# A minibinder against an actinomycete FABP family protein

This site posed a mixed chemical problem. A binder had to cover a greasy, leucine-rich patch, satisfy the charges and exposed backbone of a neighboring loop, and reach across to a β-sheet, replacing water with a suitable partner at each. The target was an FABP family protein from Actinomycetes, and the starting design a 65-residue helical minibinder with a tail. All structures and binding effects here were computed, and none was observed experimentally.

Target sequence: MTETPGQPVPGSGAAAVRAAAERAAATRNRNLPQFDDLPVPADTANLRQGADLHEQCLSLLPLVGVWRGEGEVVYPTIDGPYRYGQQVTFAHDGRPFLYYEARAWLLDEEGRVVRQAAREVGWWRPQPDDTIELLLAHSTGVV

Starting binder: MRYIDIYKTAKRIARDPSLTNEQVEARVREFAKEERLSAEQTRFALIAAASILRILKSPAGMEPV

Structure prediction before any mutation:
Amino acid sequence: MTETPGQPVPGSGAAAVRAAAERAAATRNRNLPQFDDLPVPADTANLRQGADLHEQCLSLLPLVGVWRGEGEVVYPTIDGPYRYGQQVTFAHDGRPFLYYEARAWLLDEEGRVVRQAAREVGWWRPQPDDTIELLLAHSTGVV
Amino acid sequence: MRYIDIYKTAKRIARDPSLTNEQVEARVREFAKEERLSAEQTRFALIAAASILRILKSPAGMEPV
């Protein structure tokens, strides 16, 4: 027995709200990063999973992961140290370079986030001569 | 022995779900003795296993998430 709920009056706000909710539900998963159906290897920061780390990246092996920490900065022109938090990711997809991402935020004396700070993204490319080429972009427009 | 081969062996050992972290270290040290790895190669093998197990901090003293 199928019960038909009370249908909204044409032109009412209830019908418009339901239509908007249906569109939102249908598109909820759009524009999200999805790795399950990627046709090439996805990046991994987990050394147990995904492709083997490339031989050229073995010198960087201990960096692979997602890391979080806090620190202090001192600016010569203002009082006291400022505190900050930072999260750094080194990931790879088995090719001869690491994906690198850093995010930072400023903290008050009680440890609450005051504002976001700079971001940095790029790739660390170990070279045959044991140097590392850095291809970086910084959120303040430095490359 | 090449470092890529050492890494692959350390990874195989560290991924074994039946081993504790201590057993992984012991197996890596046994592998190093059996293959007569140099001190440098043995250190790399241990660091590789510890990194795969996520035991080490990053070089900046940050904590794994």
């Amino acid at each position: 027995m199928t019960e038909t709920p009370g249908q909204p009056v044409p032109g009412s706000g209830a019908a418009a709200v339901r239509a908007a909710a249906e569109r939102a539900a249908a598109t909820r998963n759009r524009n999200l990063p999805q790795f399950d159906d990627l046709p090439v290897p996805a990046d991994t920061a987990n050394l147990r999973q995904g492709a083997d780390l490339h031989e050229q990246c073995l010198s960087l092996l201990p960096l692979v992961g997602v890391w979080r920490g806090e620190g202090e900065v001192v600016y010569p022109t203002i009082d006291g140290p400022y505190r900050y938090g930072q999260q750094v990711t080194f990931a790879h997809d088995g090719r001869p370079f690491l994906y690198y991402e850093a995010r930072a935020w400023l903290l008050d004396e009680e440890g609450r986030v005051v504002r976001q700070a700079a971001r940095e993204v790029g790739w660390w490319r170990p070279q045959p001569d044991d140097t590392i080429e850095l291809l970086l972009a910084h959120s303040t427009g430095v490359v | 022995m090449r470092y890529i081969d050492i890494y692959k062996t350390a990874k195989r050992i560290a991924r074994d779900p039946s081993l504790t972290n201590e057993q992984v270290e012991a197996r890596v040290r046994e592998f190093a003795k059996e293959e007569r790895l140099s001190a440098e190669q043995t250190r790399f093998a241990l660091i590789a296993a510890a990194s795969i197990l996520r035991i080490l901090k990053s070089p900046a003293g940050m904590e794994p998430v």

Each design was made from the best one so far, the parent, and compared with it. Mutations were always in the binder.

## The helical face and the tail

The first design combined Tyr7 to Trp, Lys11 to Tyr and Phe44 to Leu. Tyr7 had lain against target Asp52, Leu53, Leu58 and Leu61, hydrogen bonding to the Leu53 backbone; Lys11 had formed a salt bridge with Asp52, and Phe44 had rested on Leu58. The predicted grip loosened sharply, and no reliable pose emerged. Losing both the hydroxyl and the positive charge may have been costly, but the mutations could not be separated.

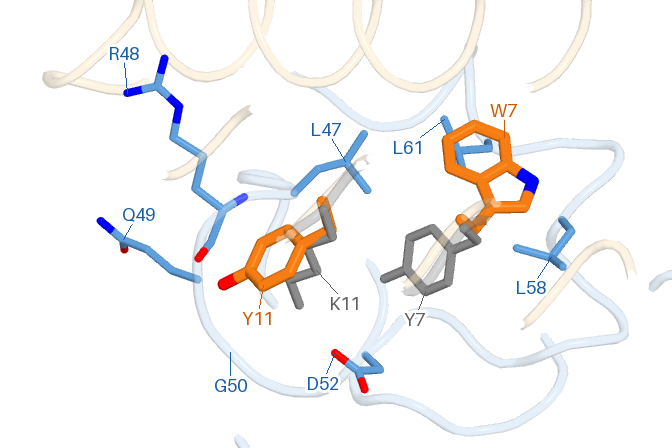
Lys11 to Tyr and Tyr7 to Trp overlaid on the parent's pose near target Asp52, Leu58 and Leu61, with old side chains gray, new ones orange and target residues blue. Here and below, any dashes link polar atoms that lie close in one sampled model; only those that persist from model to model count as bonds in the text.

Next came Lys11 to Glu, Ser58 to Asp and Val65 to Ala. Besides the Lys11 salt bridge, these involved Ser58, on target Trp67, and Val65, along target Val66, Trp67 and Arg68. Predicted affinity went down steeply. Glu11 put like charge beside target Asp52, and binder Tyr7 lost its hydrogen bond. Asp58 still met Trp67, while Ala65 retained only Val66. Repulsion was a plausible contributor.

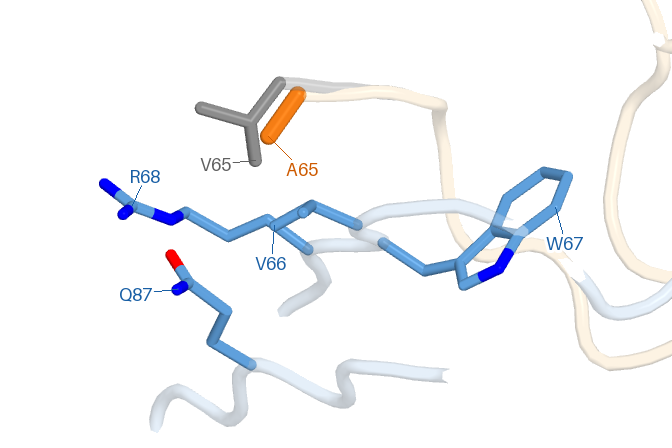
Val65 to Ala beside target Val66, Trp67 and Arg68.

Tyr7 to Arg was tried with Leu53 to Asn and Pro64 to Ile. Tyr7 had covered the target's leucines, binder Leu53 had grazed target Arg48, and Pro64 had leaned on target Trp67. Modelled binding was severely impaired, with no dependable placement. A charged group probably suited the leucine patch poorly, although it was not tested alone.

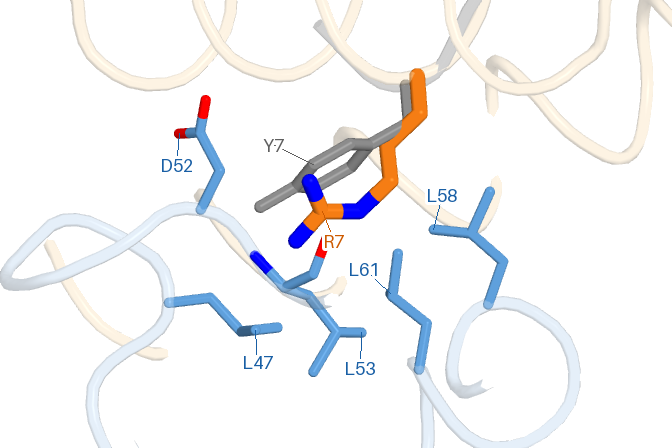
Tyr7 to Arg overlaid on the parent's pose among target Asp52, Leu53, Leu58 and Leu61.

Another design carried Ala48 to Met, Arg54 to Tyr and Glu63 to Asp. Ala48 had sat on target Leu61, Arg54 had brushed target Val66, and Glu63 had paired its backbone with that of target Arg68. The computed complex seemed far more loosely bound, and its geometry was uncertain. Methionine might have crowded the place alanine had filled.

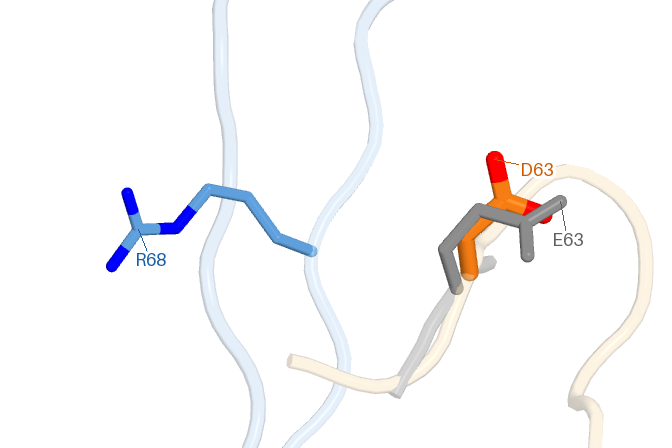
Glu63 to Asp beside target Arg68.

Tyr3 to Phe, at the fringe of target Leu58, was combined with Ala48 to Gly and Glu63 to Arg, at the Leu61 and Arg68 contacts. The predicted effect was strongly detrimental. Phe3 stayed peripheral and Arg63 kept the backbone bond, but Gly48 scarcely reached Leu61 and binder Pro59 left target Leu63. Glycine may have weakened both helix and packing, and arginine near Arg68 may have added repulsion.

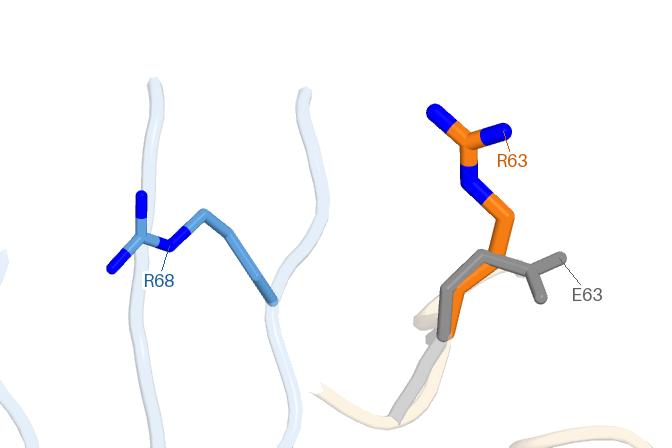
Glu63 to Arg beside target Arg68.

## Around target Trp67 and Asp52

Leu56 to Met changed a loop residue that only skimmed target Trp67. Binding was expected to stay about level with the parent, which was retained. Methionine made equally little contact, so the exchange of hydrophobic side chains probably had little to act on.

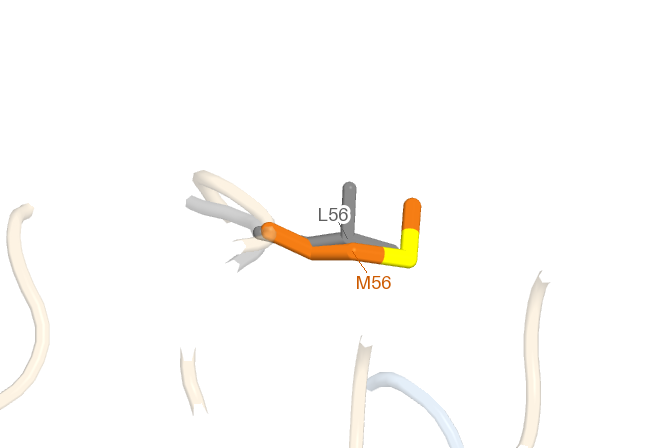
Leu56 to Met, with no target residue close enough to be drawn.

Lys8 to Glu reversed a charge in marginal contact with target Asp52. The modelled grip loosened drastically, leaving no trustworthy pose. This single mutation suggested that even a peripheral position could feel the aspartate, since electrostatics reach beyond direct contact.

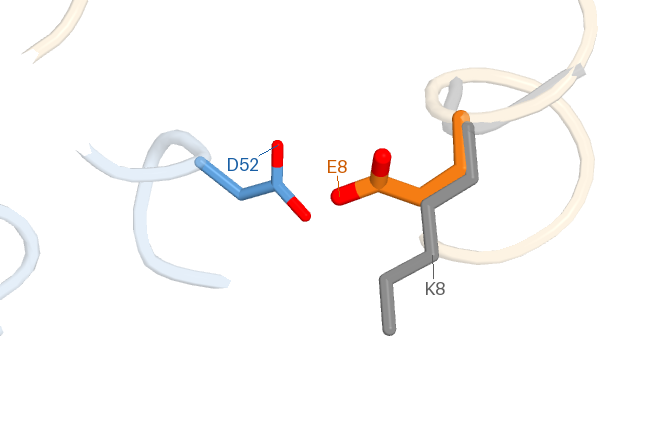
Lys8 to Glu overlaid on the parent's pose near target Asp52.

Lys11 to His came with Ile52 to Ser and Leu53 to Met. Lys11 had paired with target Asp52, Ile52 had packed against target Leu47 and Arg48, and binder Leu53 had been marginal. Predicted affinity fell a long way, and the binder could not be placed with confidence. Histidine is short and mostly neutral, and serine offers little nonpolar surface, so either could have weakened the hold on this loop.

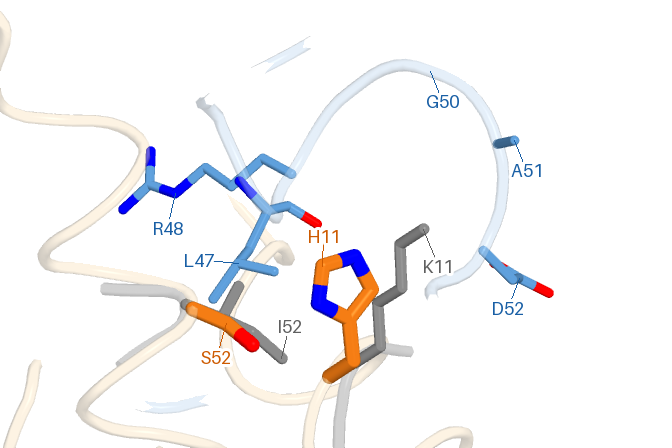
Lys11 to His and Ile52 to Ser overlaid on the parent's pose near target Leu47, Arg48 and Asp52.

Lys8 to Arg, Leu53 to Gly and Leu56 to Ile altered residues that had hardly touched target Asp52, Arg48 and Trp67, respectively. Computed binding was essentially preserved, and the parent stayed. Arg8 formed a salt bridge with Asp52, but the tail shed contacts with target Leu63, Trp67 and Gln86. Gains and losses may have cancelled.

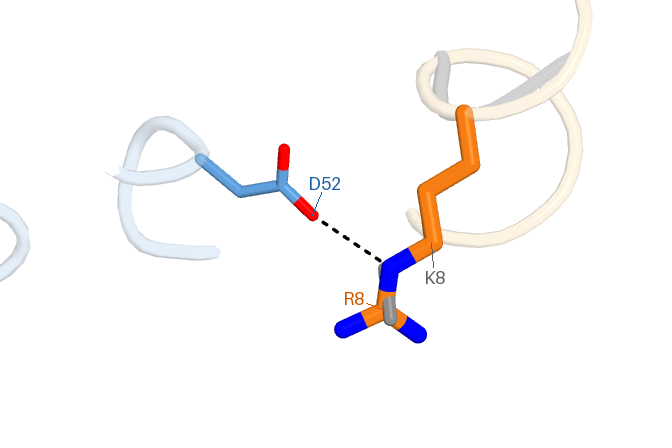
Lys8 to Arg beside target Asp52.

Lys11 to Arg exchanged the base paired with target Asp52. The modelled complex seemed more tightly bound, and this design became the parent. Arg11 kept the salt bridge and added hydrogen bonds to the backbone of target Leu47, Gln49 and Gly50, while binder Lys8 settled against Asp52. The broad guanidinium group could apparently serve the aspartate and the loop's carbonyls together, as lysine's amine had not.

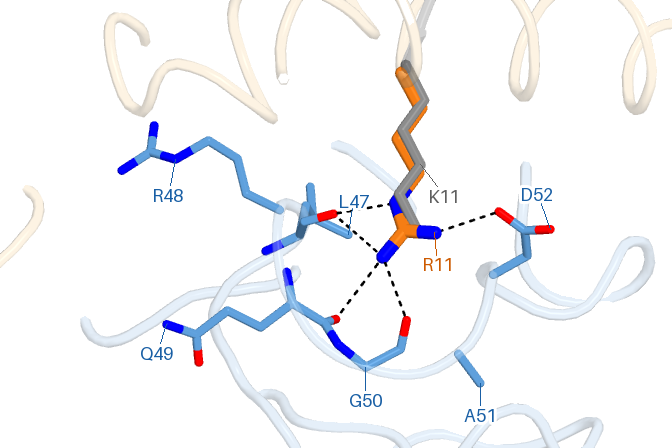
Lys11 to Arg against the target loop from Leu47 to Asp52.

## The sheet, the leucine patch and the polar loop

On the Arg11 parent, Met62 to Tyr replaced a side chain spread over target Trp67, Arg68, Gly69, Gln86 and Val88. The predicted effect was roughly neutral, and it was not adopted. Tyrosine covered the same residues and hydrogen bonded to Gln86, while binder Ile52 lost its packing on target Arg48. The sheet seemed to accept either large side chain.

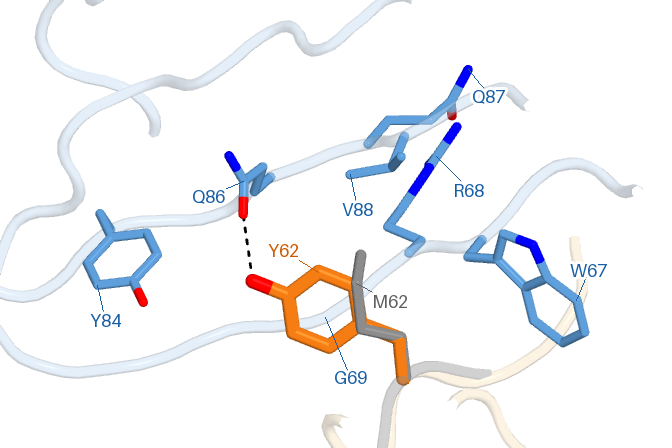
Met62 to Tyr over target Trp67, Arg68, Gly69, Gln86 and Val88.

Ile4 to Lys was joined by Arg15 to Asp and Leu53 to Ile. Ile4 had touched target Glu55 and Leu58; Arg15 had lain along target Arg48 and bonded to its backbone, with binder Leu53 at the periphery. Binding was expected to decrease greatly. Lys4 kept only Glu55, and Asp15 and Ile53 hardly reached Arg48. Charges that looked complementary probably could not replace the lost packing and hydrogen bond.

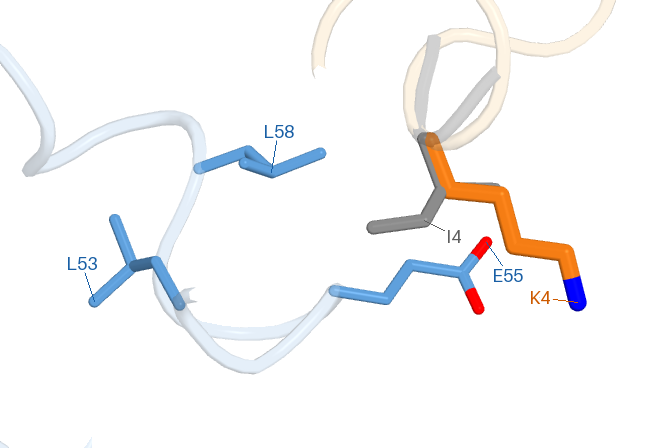
Ile4 to Lys near target Leu53, Glu55 and Leu58.

Tyr7 to Leu, Arg15 to Glu and Lys57 to Trp changed the ring on the leucine patch, the partner of target Arg48, and a residue grazing target Trp67. The predicted grip slackened greatly, with no credible pose. Neither Leu7 nor Glu15 could donate its predecessor's side-chain hydrogen bond, which may have mattered.

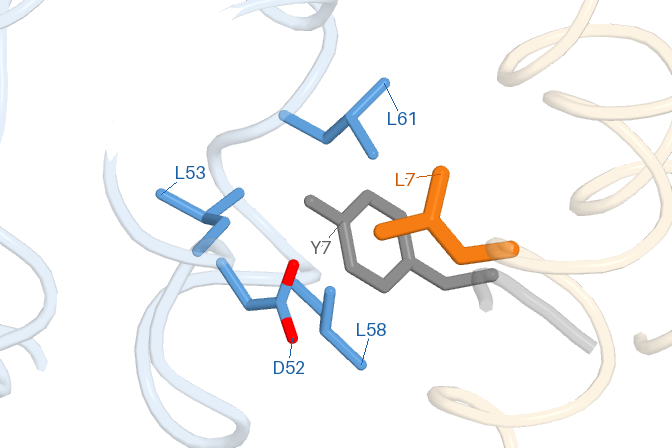
Tyr7 to Leu near target Asp52, Leu53, Leu58 and Leu61.

Ile4 to Val accompanied Ala48 to Phe and Lys57 to Gln. Ile4 had reached target Glu55 and Leu58, whereas Ala48 and Lys57 only brushed target Leu61 and Trp67 in this parent. Predicted affinity went down. Phe48 packed on Leu61 and Gln57 remained marginal, but Val4 and binder Phe44 both lost Leu58. Uncovering that leucine likely outweighed the added contact.

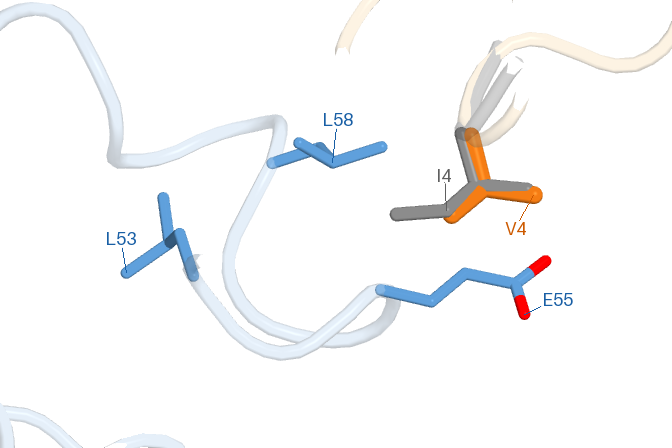
Ile4 to Val near target Leu53, Glu55 and Leu58.

Arg11 to Asn, Ala48 to Leu and Glu63 to Leu altered the residues at target Asp52 and its loop, at Leu61 and at the Arg68 backbone. Computed binding was heavily impaired, and no pose was convincing. Short, neutral asparagine could hardly have reproduced the arginine's network, though either leucine might also have contributed.

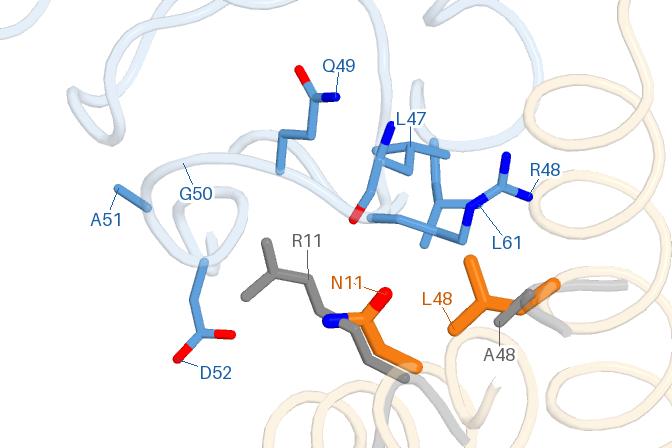
Arg11 to Asn and Ala48 to Leu overlaid on the parent's pose near target Leu47 to Asp52 and Leu61.

## The tail along the strand edge

Leu56 to Asn, Ala60 to Phe and Pro64 to Arg were made together. Leu56 had skimmed target Trp67, Ala60 had lacked any steady contact, and Pro64 had rested on Trp67. The predicted complex seemed more tightly bound, and all three were carried into a new parent. Asn56 hydrogen bonded to the backbone of target Pro62, and Phe60 packed on target Leu63 and Phe90. Arg64 bonded to the target Val64 backbone while still lying on Trp67. Putting underused positions to work probably helped, but no single mutation could be credited.

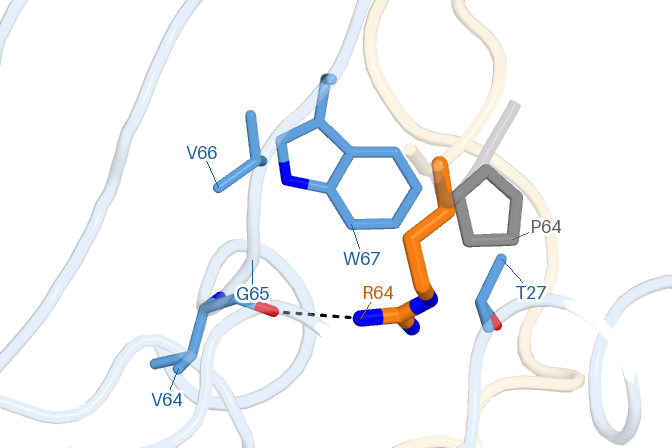
Pro64 to Arg near target Val64, Gly65, Val66 and Trp67, with the old binder overlaid on the new pose.

Arg64 to Tyr then replaced the residue touching target Val64 and Trp67. The modelled effect was about neutral, so arginine stayed. Tyrosine gave up the hydrogen bond and packed on target Gly65 and Trp67, suggesting that the bond was dispensable or that packing compensated.

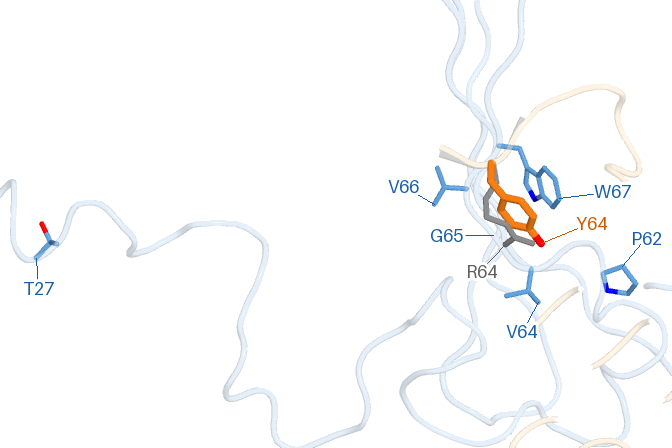
Arg64 to Tyr near target Val64, Gly65, Val66 and Trp67.

Val65 to Pro changed a residue that packed on target Val66 and Arg68 and paired its backbone with Val66. Binding was expected to remain about level, and the parent was kept. Proline, lacking an amide hydrogen, retained the packing without the pairing, and binder Arg64 lost its bond to target Val64. The contacts did not explain why this cost so little.

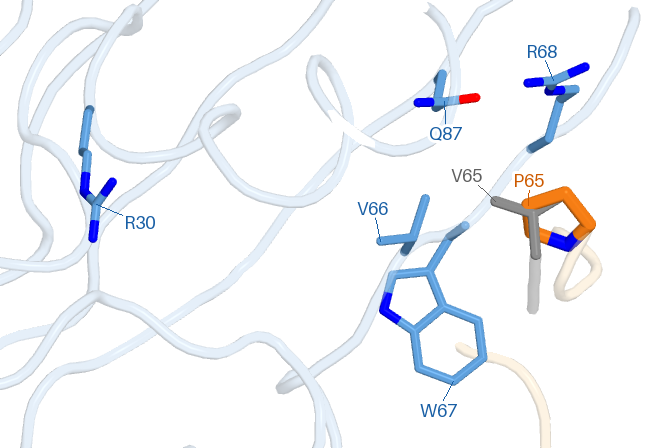
Val65 to Pro beside target Val66, Trp67 and Arg68.

## What this target wants

The best design carried Lys11 to Arg, Leu56 to Asn, Ala60 to Phe and Pro64 to Arg. It was predicted to bind far better than the start, with a confidently modelled interface.

Final binder: MRYIDIYKTARRIARDPSLTNEQVEARVREFAKEERLSAEQTRFALIAAASILRINKSPFGMERV

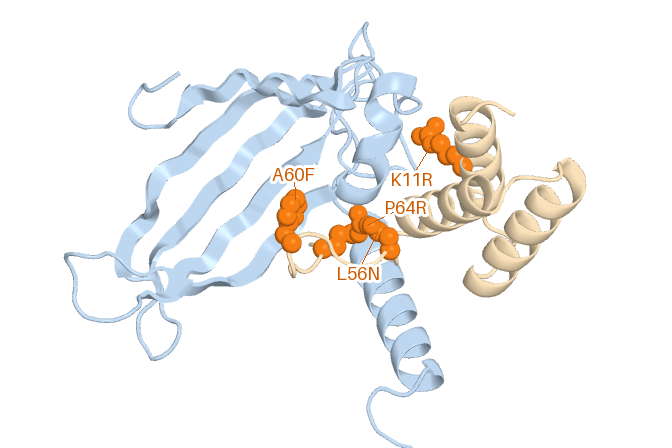
The final complex, with the target pale blue, the binder pale orange and the side chains that differ from the start as orange spheres.

At the target's polar loop, the predictions favored arginine at binder position 11, joining Asp52 to the neighboring backbone, with a base at 8 and Arg15 and Ile52 against target Arg48. Over the leucine patch they favored keeping binder Ile4, Tyr7, Phe44 and a small Ala48, although the evidence there came from combined mutations.

In the tail, they favored Asn56 as a hydrogen bond donor together with Phe60 on target Leu63 and Phe90, and a large side chain at 64, arginine or tyrosine, on target Trp67. Methionine or tyrosine suited position 62, and Glu63 supplied backbone pairing with target Arg68. They argued against acids at binder positions 8, 11 and 15, most directly at 8, and against mutations that uncovered target Leu58.